The target was the IIA subunit of a lactose/cellobiose-specific phosphotransferase system, a bacterial sugar uptake pathway, from an unclassified member of the Erysipelotrichaceae.

Target sequence: MSDMDITDTMEKVAMDIILHAGDARNYALEAVSFARKGDFSAAKDKIQCARNSINDAHIIQTNIIQADARGIKHELSMLFVHAQDTLMTIMSEVTVFEEMVHMYQLILCGGDYVE

The starting design was an 84-residue minibinder with three helices: SRKERILAEIKRRFRKLARRVVRQLADFFRYFMSIAEDLKKSGNPELARQLTEFIPFTPPRNTRRGFRLLGRAAKRVLNDFAKA

The predicted pose of the binder on its target:
């Protein structure tokens, strides 16, 4: 594999991590929106989508860090650090949004909610 | 009263949530430091340096981020609770 092919692959990987993390945030925001309307079945479904997207980003992150033995250098490393920070930030947001769904169920239903 | 019980439960859940968020961010930091150490041992110390030098999630910074996130969440939930 040429050096250009490796560089393109690392940029694609970092972008894929960012895209999956972004999808997770969007799903979790949708879940909160559904919970505010009282649609806890839809909220639960969107939380699961968010969890799946976080897991996809984690798998990519772990594979590339452990498998790459070559020249991850300058600019790609900065994009990869951004991807790591983005993933960490969004994981914390998804955790908070998941619990917000439970709190809205408490507010609207007195504690009954769909698992 | 019923409203007082729901408010107390919301506060309890936010306290529990704060502990989860702090632990999650601490675990994330330890995970990346572990990866950096493995990279040094496997002969890739420049990537290890880059990972640790540019990581913006040091424990004090992560604590600040966590408190801001929790504060925004608490404001939204409590405002909606007051309307209900």
């Amino acid at each position: 594999m040429s050096d250009m092919d490796i560089t393109d692959t690392m940029e694609k990987v970092a972008m894929d991590i960012i895209l999956h993390a972004g999808d997770a945030r969007n799903y979790a925001l949708e879940a909160v929106s559904f919970a505010r309307k009282g649609d806890f079945s839809a909220a639960k479904d969107k939380i699961q989508c968010a969890r799946n997207s976080i897991n996809d980003a984690h798998i990519i992150q772990t594979n590339i860090i452990q498998a790459d033995a070559r020249g991850i250098k300058h600019e790609l490393s900065m994009l990869f650090v951004h991807a790591q920070d983005t993933l960490m930030t969004i994981m914390s947001e998804v955790t908070v949004f998941e619990e917000m769904v439970h709190m809205y169920q408490l507010i609207l239903c007195g504690g009954d909610y769909v698992e | 009263s019923r409203k007082e019980r729901i408010l107390a439960e919301i506060k309890r859940r936010f306290r529990k949530l704060a502990r989860r968020v702090v632990r999650q961010l601490a675990d994330f930091f330890r995970y990346f430091m572990s990866i950096a150490e493995d990279l040094k041992k496997s002969g890739n110390p420049e990537l290890a340096r880059q990972l640790t030098e540019f990581i913006p999630f040091t424990p004090p910074r992560n604590t600040r981020r966590g408190f801001r996130l929790l504060g925004r969440a608490a404001k939204r939930v409590l405002n909606d609770f007051a309307k209900a």

The site was mostly helical, centred on target residues 78 to 107. There, nonpolar side chains (M88, M91, V96, M100, M103, L106, I107) lay among polar and acidic ones (D85, T89, T95, E99). Binder helices 1 and 3 covered most of this surface, while helix 2 and the following loop lay near target S77 and V81.

All structures and binding effects described here were inferred by computation, not observed in experiments. Each design added mutations to the reference, the best binder sequence up to that point, and was compared with it.

## Design 1: A73->Q and F81->I

In binder helix 3, A73 rested on target M100 and F81 on target I107. With both mutated, predicted affinity fell sharply, and the starting design remained the reference. No reliable binding geometry emerged. Glutamine may have crowded a close approach to M100, or isoleucine may have covered I107 less well than the ring did.

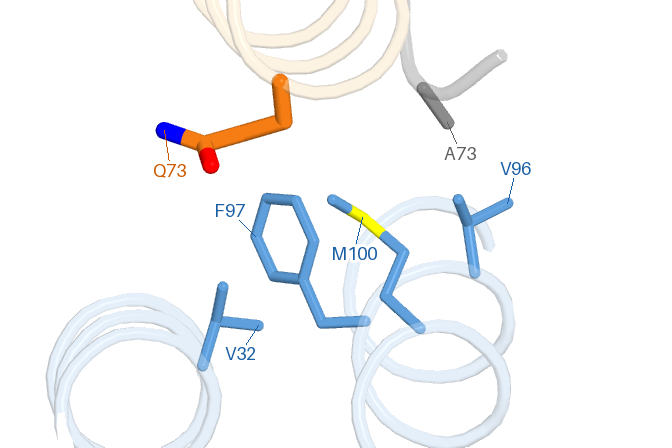
A73->Q overlaid on the reference pose near target V96, F97 and M100, with the old side chain gray, the new one orange and target residues blue. In every panel, a dashed line is a polar contact in that particular model; the discussion ignores those that don't recur across predictions.

## Design 2: V21->Y and F54->Y

Binder V21 in helix 1 only grazed target V96, while F54 in helix 2 lay against target V81. Predicted affinity hardly moved, so neither mutation was kept. Y21 reached target S92, and Y54 packed against target M78 and V81 and hydrogen bonded to D85. Those gains may have been offset by the loss of hydrogen bonds from binder Q24 to target T95 and binder R65 to target T89.

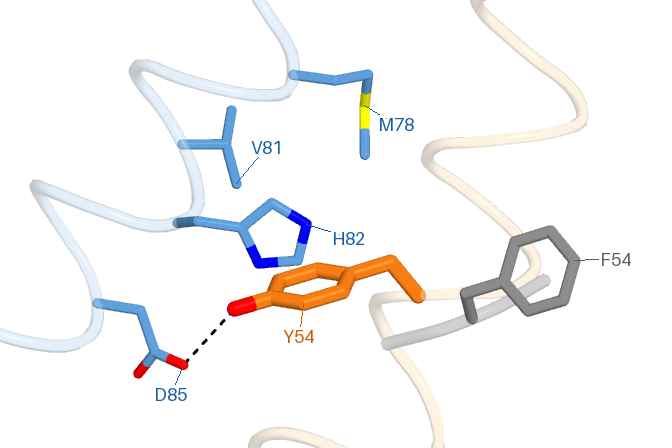
F54->Y near target M78, V81 and D85, with the old binder overlaid on the new pose.

## Design 3: R13->K and L17->F

Along binder helix 1, R13 leaned on target M103, and L17 sat among target T95, V96 and E99. This design was expected to be a much weaker binder and was dropped. It could not be placed on the target with confidence. Phenylalanine may have been too bulky for the leucine's space, and lysine kept the charge but lacked arginine's reach and flat end group.

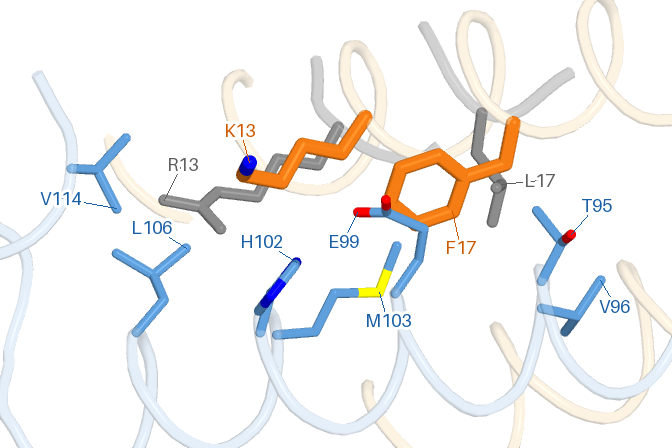
R13->K and L17->F near target T95, V96, E99 and M103.

## Design 4: I6->Y and P56->A

Binder I6, early in helix 1, touched target L106, and the loop residue P56 touched target D85. The pair was expected neither to help nor to hurt, and the reference stood. Y6 retained L106 and added packing and a backbone hydrogen bond with target G110. A56 made no lasting contact, and binder R65 lost its hydrogen bond to target T89, so gains and losses may have cancelled.

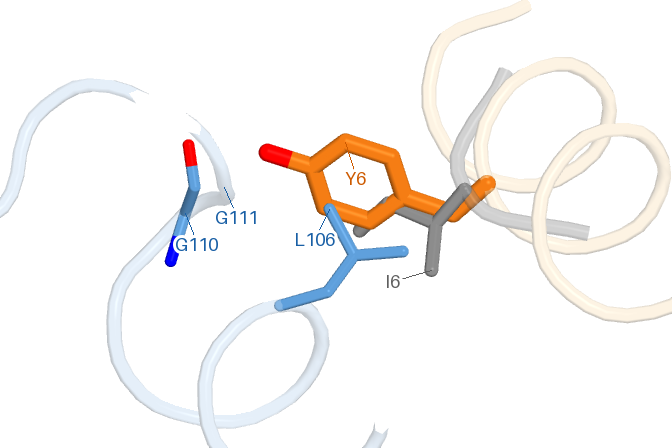
I6->Y beside target L106, G110 and G111.

## Design 5: I10->L and L47->T

Binder I10 in helix 1 contacted target I107, and L47 in helix 2 contacted target I72. Predicted affinity increased, and this design became the reference. L10 spread across target M103, L106 and I107, while T47 only brushed target H74 and S77. Leucine branches farther from the backbone than isoleucine, which plausibly suited this nonpolar patch, although the mutations were not tested separately.

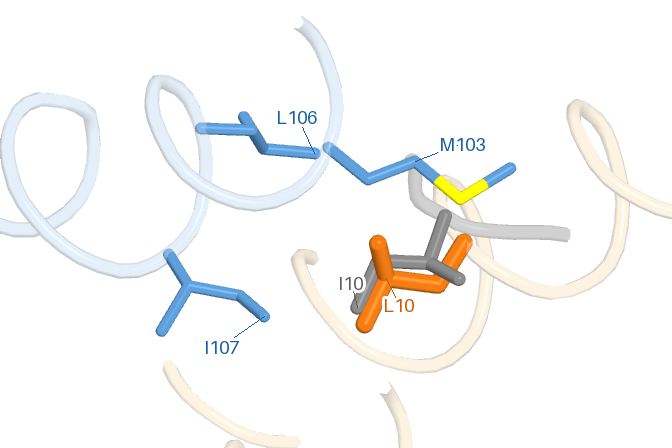
I10->L against target M103, L106 and I107.

## Design 6: F57->A and D80->Y

In the new reference, the binder loop residue F57 lay on target V81. Binder D80 in helix 3 formed a salt bridge with target R36 and both packed against and hydrogen bonded to target Y104. The mutations were expected to hurt badly and were discarded. The modelled placement was too uncertain to assign contacts. Tyrosine could not replace the charge pairing with R36, and alanine removed a large nonpolar surface, so either could have contributed.

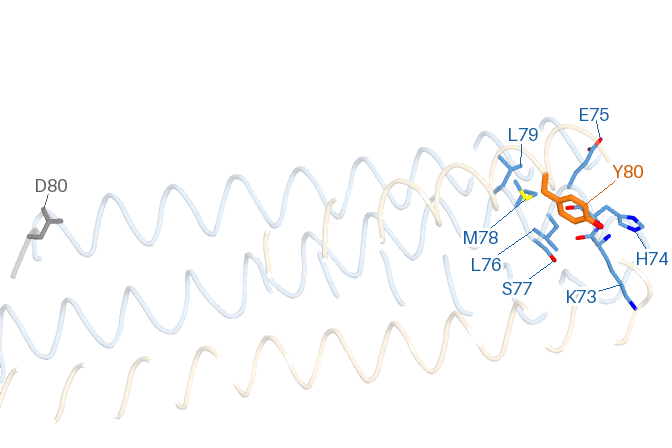
D80->Y overlaid on the reference pose, with target residues K73 to L79 drawn.

## Design 7: R13->Y and R20->Y

In binder helix 1, R13 now formed a salt bridge with target E99 besides touching M103, and R20 rested on target T95. A large drop in predicted affinity left the reference in place. Y13 packed against E99 and M103, and Y20 against T95, but the salt bridge was gone, as was the contact of binder L17 with T95. Neutral rings probably suited this acidic flank less well than arginines.

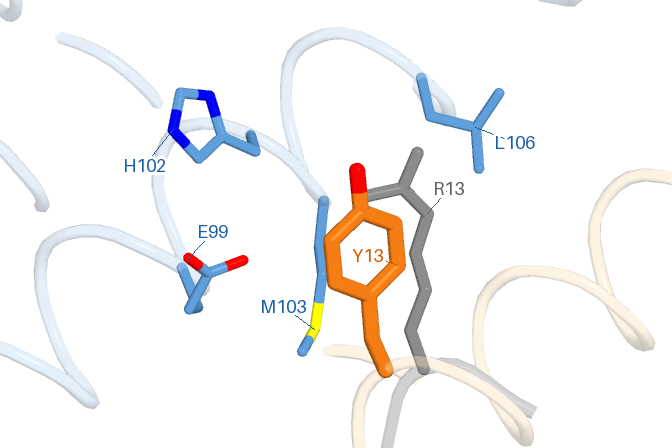
R13->Y near target E99, H102 and M103.

## Design 8: R2->N and Q50->Y

Neither binder R2 in helix 1 nor Q50 in helix 2 consistently touched the target in the reference. The design was expected to bind about as well as before and was not adopted. N2 stayed off the target, Y50 reached target M78, and binder F28 gained contacts with target Q84 and D85. Extra packing at this end of the site apparently added little.

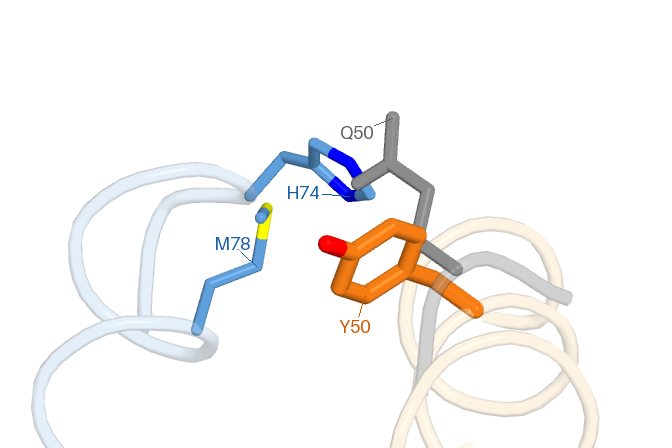
Q50->Y near target H74 and M78.

## Design 9: F32->Q and F81->Y

Binder F32 in helix 1 lay against target Q84, and F81 in helix 3 against target I107. Predicted affinity decreased, so both phenylalanines stayed. Y81 still touched I107, but Q32 lost steady contact, and binder R65 lost its salt bridge to target D85. New contacts from binder Y31 to target Q61 and I65 apparently did not compensate. The lost interactions, or a hydroxyl beside nonpolar I107, could explain the decrease.

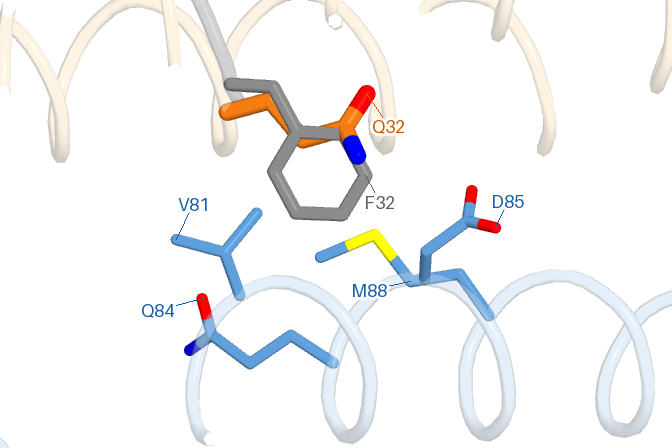
F32->Q near target V81, Q84, D85 and M88.

## Design 10: Y31->M and N62->Q

Binder Y31 in helix 1 had only marginal contact with target I65, as did N62 in helix 3 with target M88. The result was expected to be a stronger binder and took over as the reference. M31 only skimmed target Q61, but Q62 hydrogen bonded to target D85 and T89 and packed against M88. Elsewhere, binder Q24 gained a hydrogen bond to the target M91 backbone, binder F28 reached target L87, and binder L70 reached target V96. Glutamine's extra methylene probably brought its amide within range, though M31 may have shared in the effect.

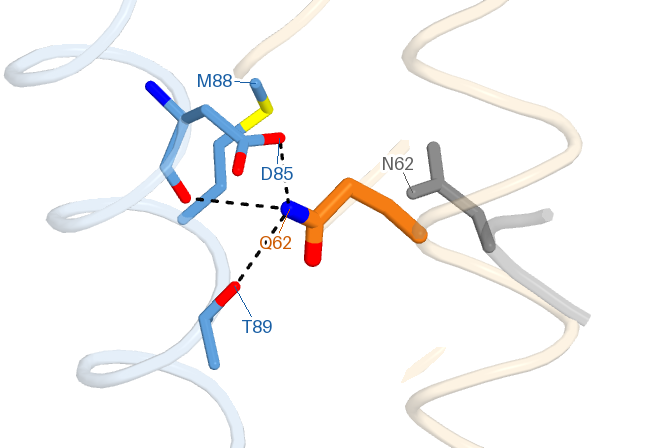
N62->Q beside target D85, M88 and T89.

## Design 11: T58->R and L69->I

In binder helix 3, T58 had no regular target partner, while L69 spanned target S92, E93 and V96. Predicted affinity was essentially unchanged, and the mutations were not retained. R58 found no partner either, and I69 kept E93 and V96 but lost S92. Small contact gains and losses elsewhere may have balanced, and the site seemed to tolerate either isomer.

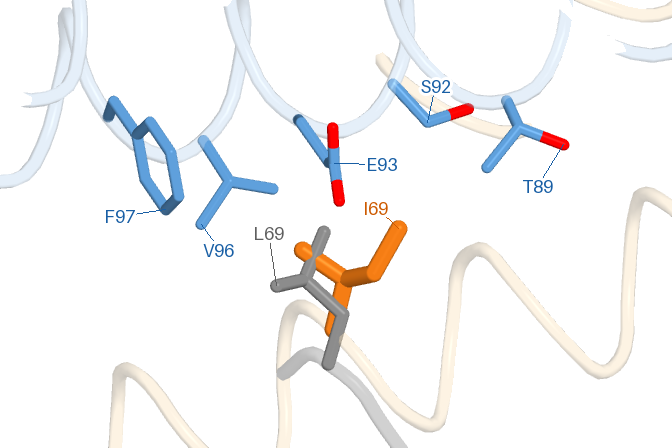
L69->I near target S92, E93 and V96.

## Design 12: F28->Y and L39->A

In binder helix 1, F28 nestled among target Q61, Q84, L87, M88 and M91, and L39 touched target D68. These mutations made no clear difference to predicted affinity, and the reference held. Y28 kept most of the ring's packing and hydrogen bonded to Q61 and Q84, while A39 nearly lost D68. The new bonds may have merely repaid the cost of taking a hydroxyl out of water, or offset the reduced packing.

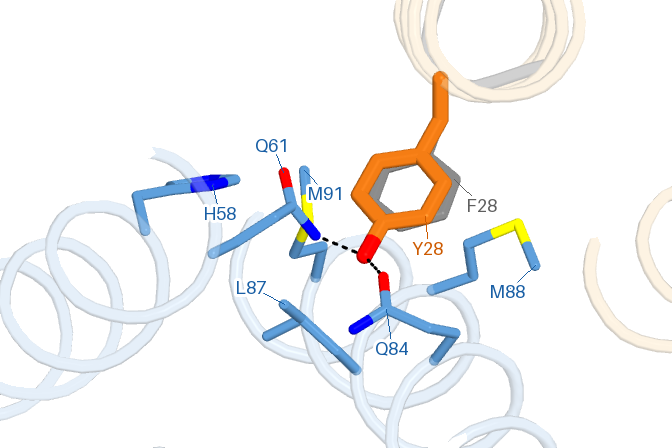
F28->Y among target Q61, Q84, L87, M88 and M91.

## Design 13: Q50->E and I55->T

Binder Q50 in helix 2 lacked a stable contact, and I55 in the following loop packed against target V81. Together the mutations were expected to hurt, so they were set aside. Neither new residue held a target contact. Hydrogen bonds from binder Q24 to the target M91 backbone and binder Q62 to target D85 also disappeared. Threonine may have weakened a nonpolar support, or glutamate may have been unfavorable near an acidic target.

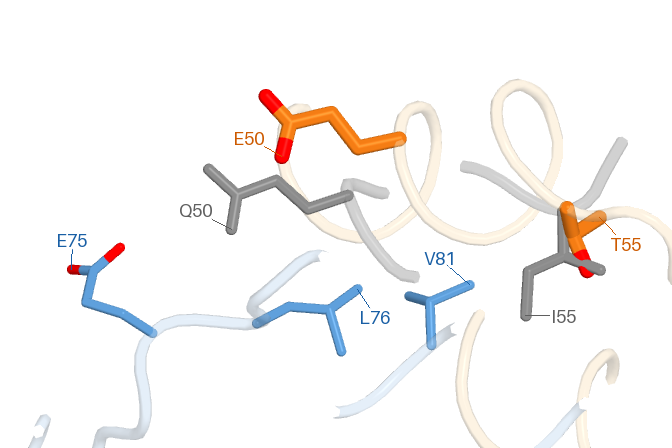
Q50->E and I55->T with target E75, L76 and V81.

## Design 14: R20->K and A73->D

Binder R20 in helix 1 touched target T95 and formed a salt bridge with target E98, though it also lay near the positively charged target R51. Binder A73 in helix 3 rested on target M100. Predicted affinity decreased steeply, and the reference was kept. K20 retained only T95, and D73 pressed against target V96 and M100. A carboxylate on that nonpolar surface was probably costly, in line with design 1, but the lost salt bridge could also have mattered.

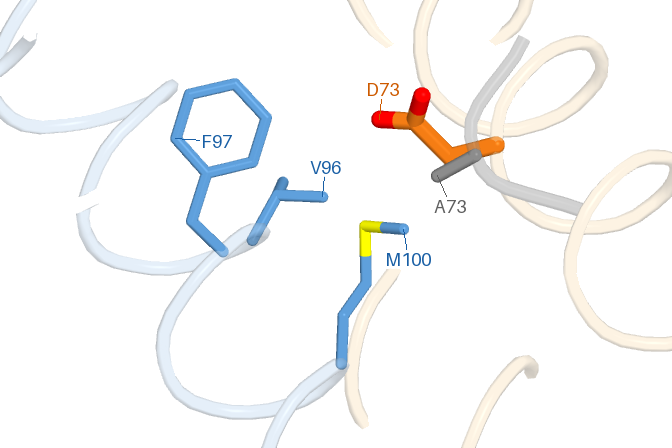
A73->D against target V96, F97 and M100.

## Design 15: L10->A and R13->N

In binder helix 1, L10 covered target M103, L106 and I107, while R13 paired with target E99 and touched M103. The design was expected to be a far weaker binder and was not carried forward. No dependable pose was found. Alanine probably left the nonpolar patch uncovered, and asparagine offered neither the length nor the charge of arginine.

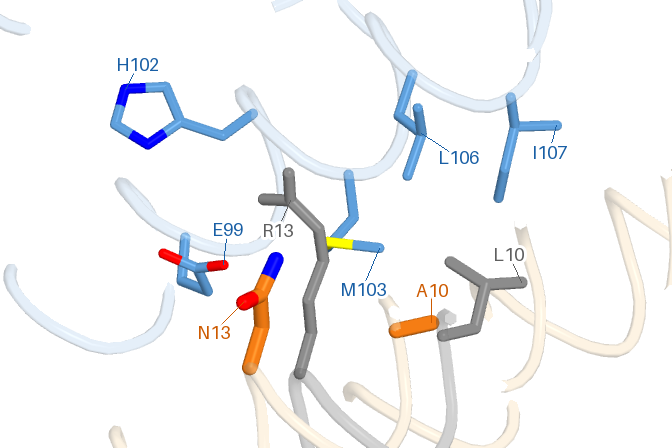
L10->A and R13->N near target E99, M103, L106 and I107.

## Design 16: E9->A and R65->K

Binder E9 in helix 1 touched target L106. Binder R65 in helix 3 formed a salt bridge with target D85 and both hydrogen bonded to and packed against target T89. Predicted affinity stayed level, and so did the choice of reference. A9 scarcely reached L106, and K65 kept only the hydrogen bond to T89. The D85 salt bridge seemed dispensable here, perhaps because binder Q62 also engaged that residue.

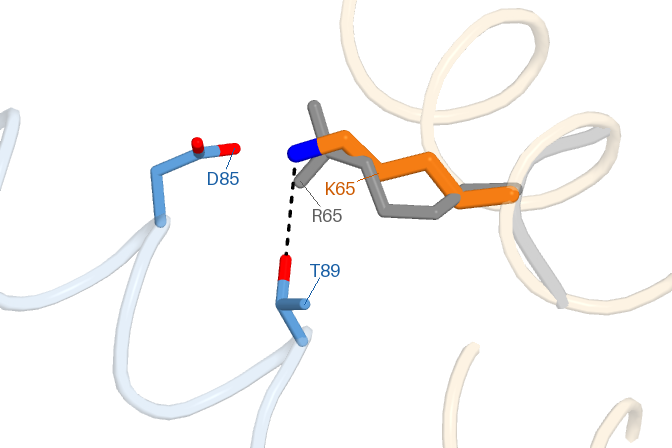
R65->K near target D85 and T89.

## The final design and the target's preferences

Design 10 was the best overall, carrying I10->L, Y31->M, L47->T and N62->Q. Its interface was modelled with confidence, and it was expected to be a much stronger binder than the starting design.

Final sequence: SRKERILAELKRRFRKLARRVVRQLADFFRMFMSIAEDLKKSGNPETARQLTEFIPFTPPRQTRRGFRLLGRAAKRVLNDFAKA

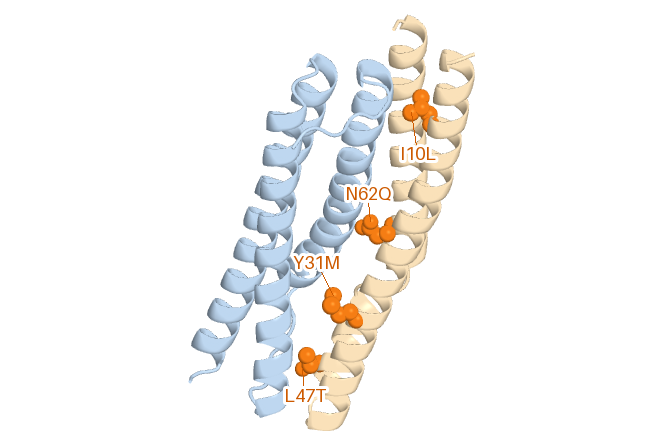
The whole final complex, with the target pale blue, the binder pale orange and side chains that differ from the start as orange spheres.

Because mutations came in pairs, preferences at single positions remained inferences. The predictions favored nonpolar cover for target M103, L106 and I107, supplied by binder L10 and F81. They favored a small residue at binder 73 against target M100, leucine at binder 17 beside target V96, and an aromatic ring, phenylalanine or tyrosine, at binder 28 over target M88 and M91. A nonpolar side chain at binder 55 also appeared to suit target V81.

Around this core, the predictions favored long polar side chains and matched charges: binder Q62 for target D85 and T89, binder R13 and R20 for target E99 and E98, and binder D80 for target R36 and Y104. Binder positions 6, 9, 65 and 69 tolerated the substitutions tried, and extra tyrosine contacts brought no clear predicted gain. The changes to avoid were those that accompanied large decreases in predicted affinity, especially replacing binder R13 or R20, putting a larger polar residue at 73, shrinking L10 or removing the charge of D80.